Side-chain replacements in a minibinder designed against SecB

Target, the protein-export chaperone SecB from the PVC group: MKRSPLQLENYFITALNVTANRDYNPQQGGELKDEGLEIEPYFTPKADSPRSWQVILHIQLQSASGRNVPYYFMVEIVGFFTVSESYPDDKIEWLVRTNATSVLYSTAREILRNTMAQGPFSPLLLPTASFYLPETFKMLEKNEEKG

Starting binder, 70 residues: MRERQLPGLSEEQSREAYREVRERKREFERNYGPIAISILETDPDGTVRLILRNSDGVEEAFERKFPPRR

Backbone model:
């Protein structure tokens, strides 16, 4: 086994909410297929250590969605990562954005599953997701004329 | 969705970013149906990225860089 150039040094949860859906109909649902999962990662390098990063991951499935899922939830997890000194400088940010997010997402999946295990319905499992960045982004033009 | 001040953006820039996010989400849903996953990434340098995916594998990605505050 080869050590990853990205290491998780510590993490903690800053917010956790899980609410059972009293109107859940198990005959018609249970998959996160079209549920509007919202993911917000935040990446901050340390001022004096560009190879040390704080990553905050906010994941939610809001009750306002009205989806037929057994639980609505919000979790916010904070991770502290280091990048190996031998890793190329120009690839550090890409590594953090893709791999650190995936690490925290997988950790959040297990936290949510264990929390939901205490509830009235079978746990809802976060789907496997790729945080690989698209090769191209559509640049949004600054609006010159906006009401 | 709760609007927050985004890292690297002023309060006014954050409101504009969320307005753009809502517009892109509405347009995506109009063209491709319900959003399965939305990812909003914000950099300390003022770059905002939005990635939208539906359950059929359609993906759109948008980026806007807001000027840094002096």

The site centred on a target strand, L37 to T44, and a loop running from about P127 to K142. The binder's first strand paired with the target strand, its third strand paired with the loop at K138 and L140, and its helix lay against L140. Nothing was tested at the bench, so all structures and effects on binding are model predictions. Each candidate was made from, and compared with, the best design so far, called the working design.

The first candidate, I37R, replaced an isoleucine of the binder's first strand that packed on target L37. It was inferior by the score. The arginine lay against target I39 instead, and binder R53 lost its hydrogen bond to the backbone of target S130. A charged group probably suited these aliphatic neighbours poorly.

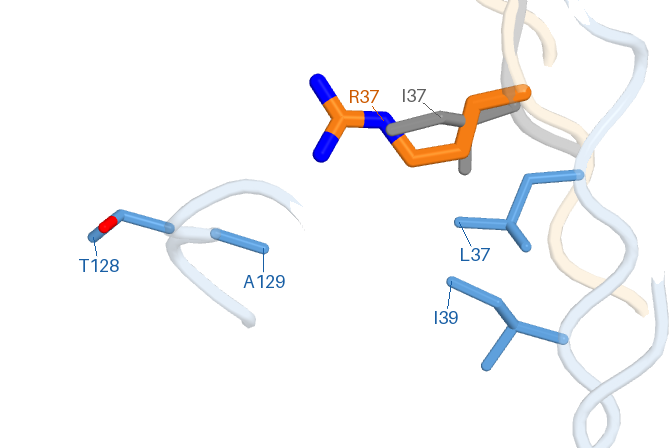
I37R near target L37, I39, T128 and A129, with the old side chain gray, the new one orange and target residues blue. Only one of the repeated predictions is pictured each time, with dashes for its possible hydrogen bonds; the text goes by what most predictions agree on, which may be fewer bonds.

In the third strand, F62E removed a ring that rested on target K138 and L140. The score hardly moved, and the starting design was retained. The glutamate still touched L140 but no longer K138, suggesting that the ring was dispensable.

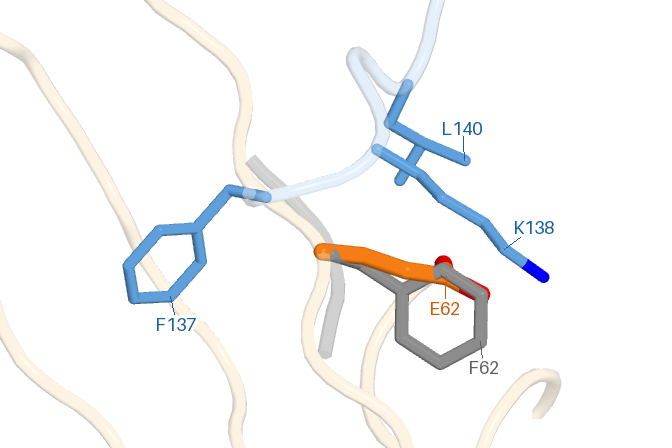
F62E beside target F137, K138 and L140.

Binder L40, in the first strand, made a backbone hydrogen bond with target I39 and packed on target E40. L40M came out about level and was not adopted. Methionine reproduced both interactions, as might be expected of a similarly sized nonpolar residue.

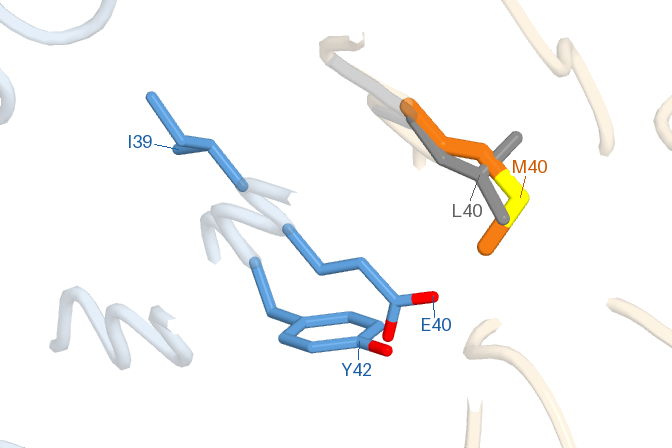
L40M with target I39, E40 and Y42.

R53T shortened a second-strand side chain that donated a hydrogen bond to the backbone of target S130. The candidate was comparable to the working design, which stayed in place. Threonine made no persistent contact with the target, so that bond apparently contributed little.

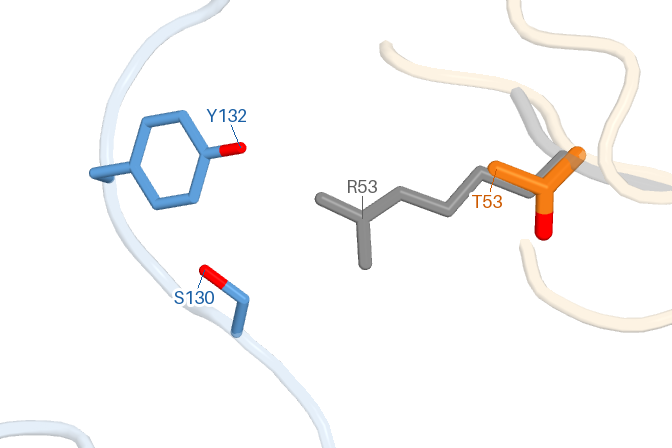
R53T near target S130 and Y132.

R64K exchanged one basic residue for another in the third strand, where the arginine packed on target L140. This candidate was superior by the score and became the working design. The lysine kept that contact and added packing and a salt bridge with target E141. In the binder helix, E20 now reached target E141 and the backbone of K142, and E23 paired with K142, although binder R4 lost its salt bridge to target E76. Closer engagement of this end of the target loop may explain the gain.

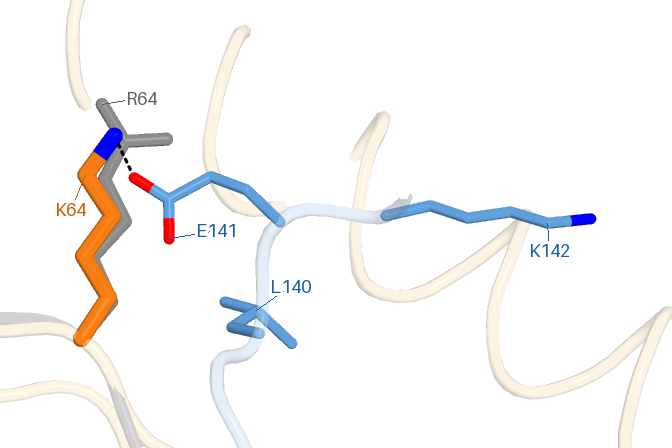
R64K alongside target L140, E141 and K142.

Binder R49, in the second strand, packed on target F137 and sat near the like charge of target R97. Reversing its charge with R49E gave an inferior score. The glutamate did form a salt bridge with R97 and still touched F137, while binder E20 lost its bond to the backbone of target K142. The local contacts did not explain the decline, though binder E41 and D43 already paired with R97, and another carboxylate may have crowded them.

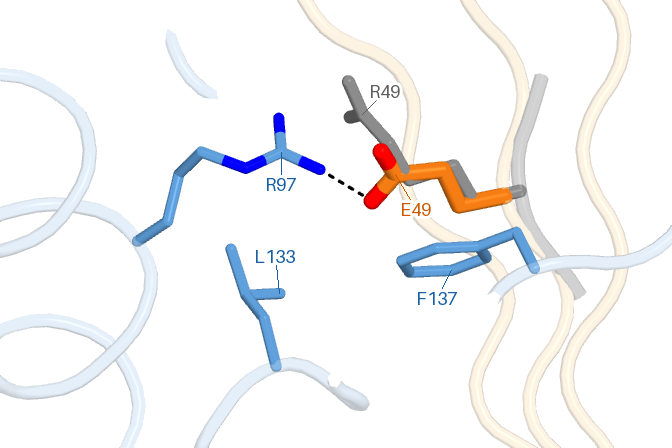
R49E with target R97, L133 and F137.

The adjacent binder residue, V48, only grazed target L140. By the score, V48K was inferior. The lysine found no stable partner, and binder E20 and E23 lost their contacts with target E141 and K142. A long, charged side chain may have disturbed the seating of the helix, which new contacts elsewhere did not offset.

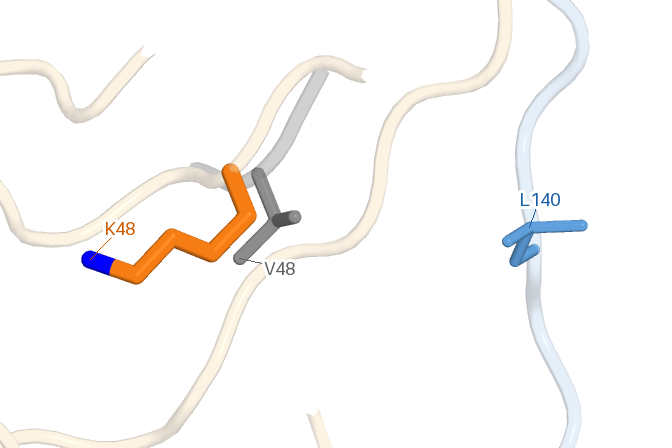
V48K and target L140.

T42E altered a first-strand threonine in marginal contact with target P41 and Y42. The result was essentially a tie, and the threonine was kept. The glutamate packed on Y42 and made a backbone hydrogen bond with P41, while binder I37 slipped off target L37. The added contacts brought no net predicted benefit.

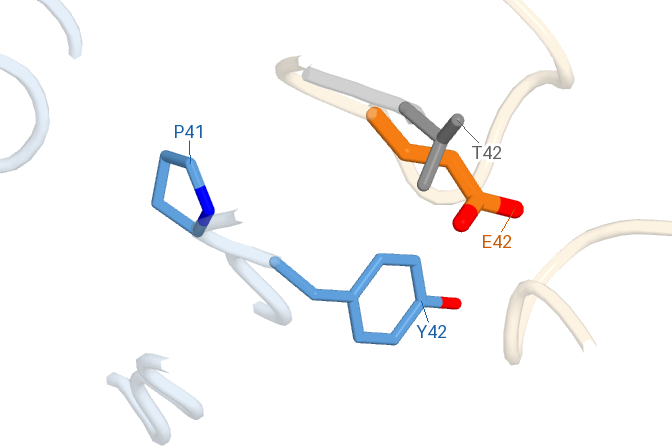
T42E next to target P41 and Y42.

In the loop before the first strand, binder P34 lay against target D34. P34H scored much like the working design and was set aside. Histidine touched target R67 instead, apparently an even trade at the edge of the site.

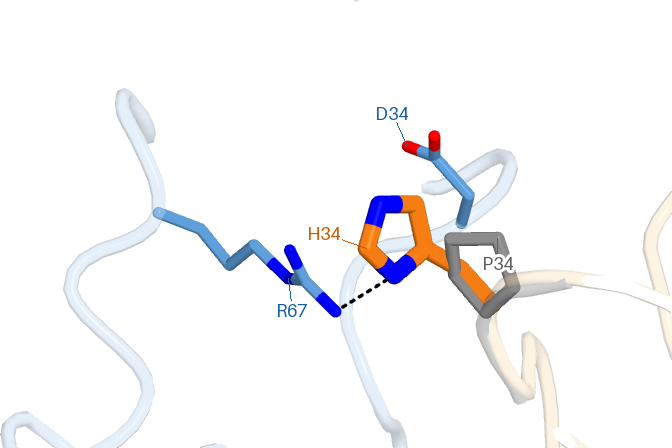
P34H with target D34 and R67.

A61M enlarged a third-strand alanine that packed on target P134 and F137 and hydrogen-bonded through its backbone to target K138. The score marked it as far inferior. Methionine retained only the F137 contact, and binder E20 and E23 came away from target E141 and K142. There was probably room for little more than a methyl group, so the longer side chain forced the paired backbones apart.

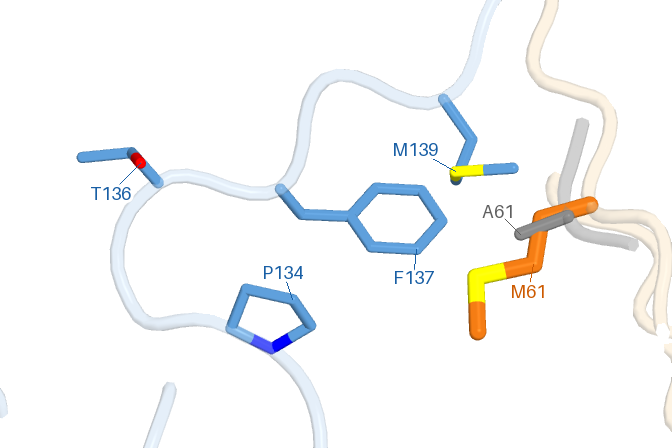
A61M among target P134, T136, F137 and M139.

Binder A36, just ahead of the first strand, made a backbone hydrogen bond with target L37. A36P proved superior by the score and was carried forward with K64. Proline preserved the bond and packed on target K33. Further away, binder Y18 gained packing and a hydrogen bond with target E40, and binder R4 settled on target H58, while binder E20 and E23 let go of target K142. The proline ring restricts the backbone and may have held the entry to the strand in a shape suited to pairing.

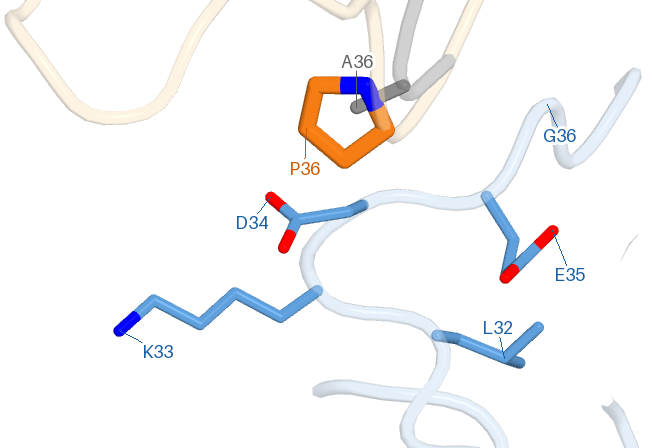
A36P beside target L32, K33, D34, E35 and G36.

Y18R then replaced the helix tyrosine that had come to pack on and hydrogen-bond with target E40. With a superior score, it became the working design. The arginine formed a salt bridge with E40; binder R4 also gained a hydrogen bond to target H58, and binder V21 touched target L140. A positive charge plausibly complemented the acidic face of the target strand better than a neutral hydroxyl.

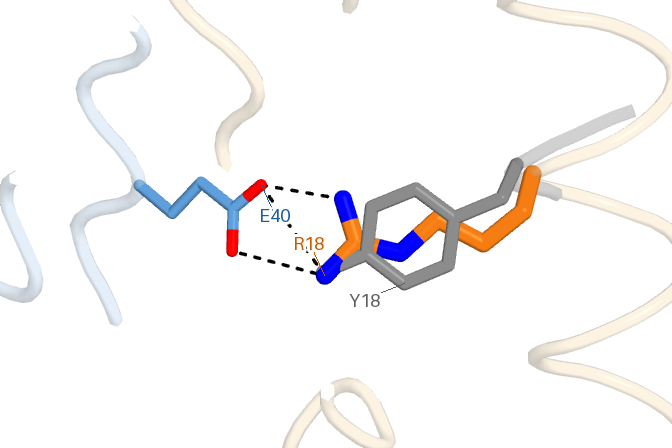
Y18R and target E40.

P34L returned to the binder loop proline resting on target D34. The score was indifferent, and the working design stood. Leucine had no lasting target contact; binder I35 touched target R67, and binder P36 lost its backbone bonds to target G36 and L37. As with histidine, the result suggested that position 34 was tolerant.

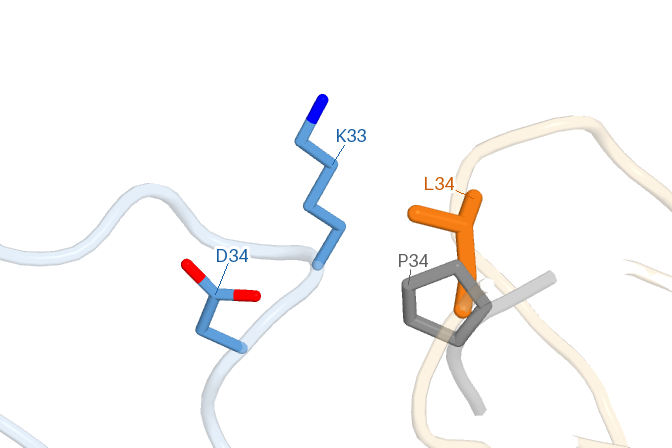
P34L near target K33 and D34.

R18E reversed the charge of the helix arginine paired with target E40. This candidate was greatly inferior by the score. The glutamate made no steady contact, the salt bridge from binder R4 to target E76 disappeared, and backbone bonds were lost at both ends of the strand pairing. Repulsion from E40 was the likely cause, consistent with the order of arginine, then tyrosine, then glutamate at this position.

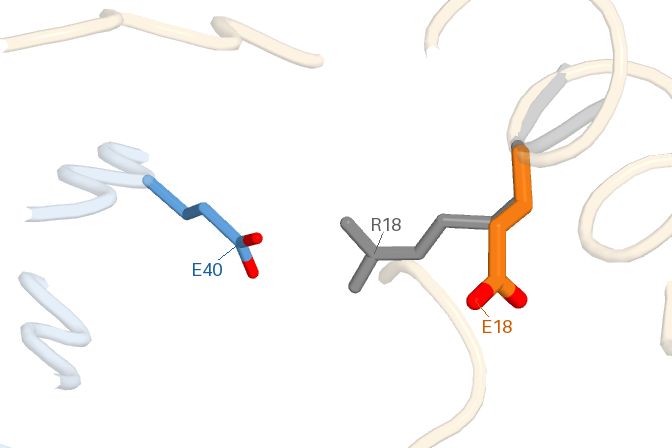
R18E and target E40.

P36A restored the original alanine in place of the binder proline, whose backbone was now bonded to target G36 and L37. The reversion scored as markedly inferior. Alanine made the same backbone bonds, but binder R4 lost its hold on target E40 and H58. The unchanged local contacts supported the inference that proline acted through backbone shape.

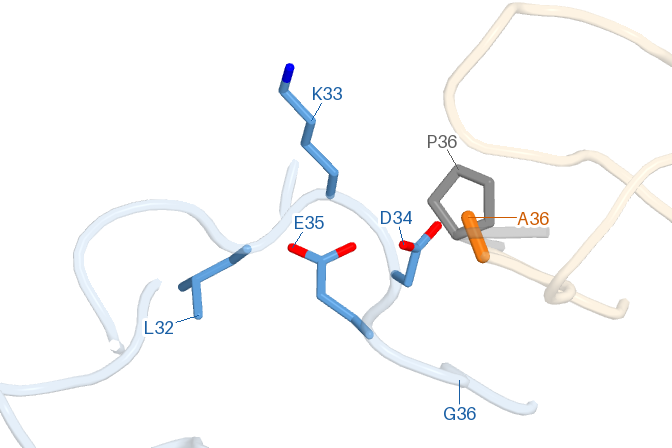
P36A beside target L32, K33, D34, E35 and G36.

K64R was also a reversion, removing the binder lysine that packed on target L140 and E141 and formed a salt bridge with the latter. No real difference emerged, and lysine was retained. Arginine now made the same contacts, which it had not done in the starting design. Reaching E141 therefore seemed to matter more than which basic residue did so.

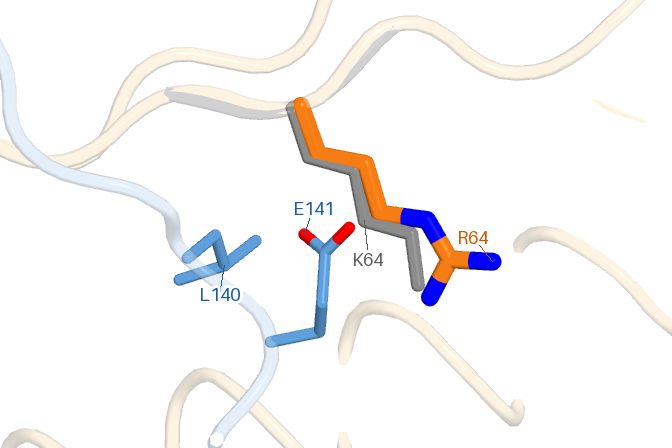
K64R with target L140 and E141.

Near the binder's N-terminus, R4 formed salt bridges with target E40 and E76, and both packed on and hydrogen-bonded to target H58. R4L was inferior to the working design by the score. Of these interactions, leucine kept only the packing on H58, so the polar contacts of the guanidinium group were probably useful.

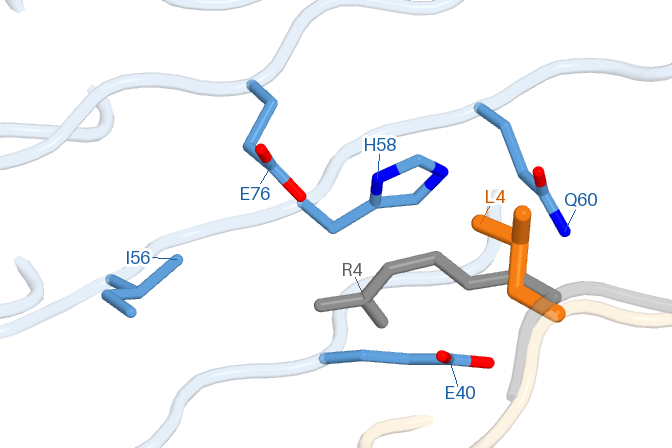
R4L among target E40, I56, H58, Q60 and E76.

S38F put an aromatic ring on a first-strand serine whose backbone paired with target L37 and I39. Its score was inferior by a wide margin. The pairing survived and the ring packed on target E38, but the salt bridge from binder K25 to E38 was lost, as were those contacts linking binder R4 to target E76 and binder V21 to target L140. The bulky ring probably displaced the lysine and shifted the helix.

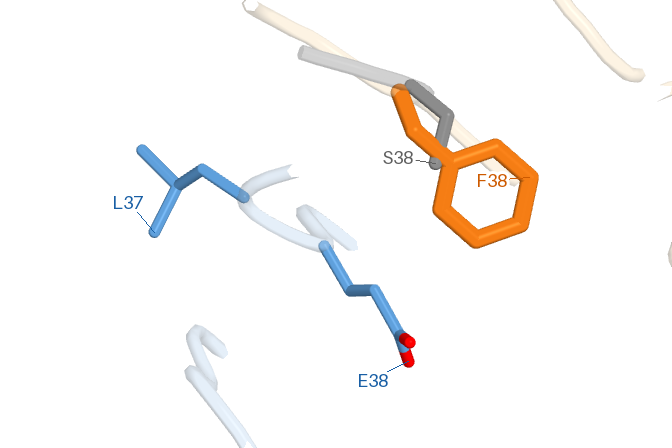
S38F next to target L37 and E38.

Binder E63, in the third strand, packed on target F137 and made backbone hydrogen bonds with target K138 and L140. E63D left the score about where it was and was not taken up. Aspartate kept all these contacts, presumably because the pairing depended little on side-chain length.

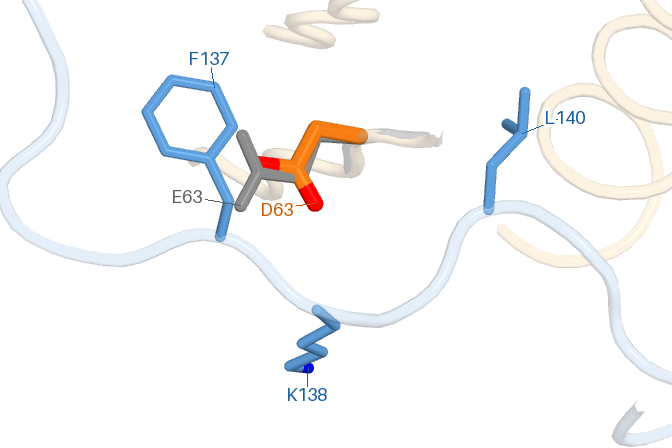
E63D with target F137, K138 and L140.

The best design overall carried Y18R/A36P/R64K. It was far superior to the start by the score, and its interface was predicted with confidence.

Final sequence: MRERQLPGLSEEQSREARREVRERKREFERNYGPIPISILETDPDGTVRLILRNSDGVEEAFEKKFPPRR

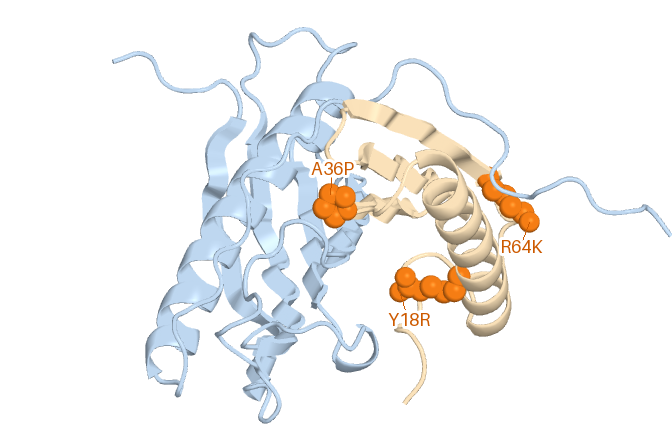
The final complex, with the target pale blue, the binder pale orange and side chains that differ from the start as orange spheres.

For this target, the predictions favored a binder anchored by backbone pairing on both sides of the site: binder residues 36 to 42 along target G36 to F43, and binder residues 61 and 63 along target K138 and L140. Proline was preferred at binder position 36, a nonpolar side chain at 37, and small ones at 38 and 61. The acidic target residues E40, E76 and E141 were best met by arginine at binder positions 18 and 4 and lysine or arginine at 64, while binder K25 paired with target E38. Binder positions 34, 40, 42, 53, 62 and 63 tolerated the replacements tried, without gain. The predictions argued most strongly against bulk at binder position 38 or 61, an acid at 18 and a return to alanine at 36. They also disfavored arginine at 37, lysine at 48, leucine at 4 and glutamate at 49, even though the last created a salt bridge.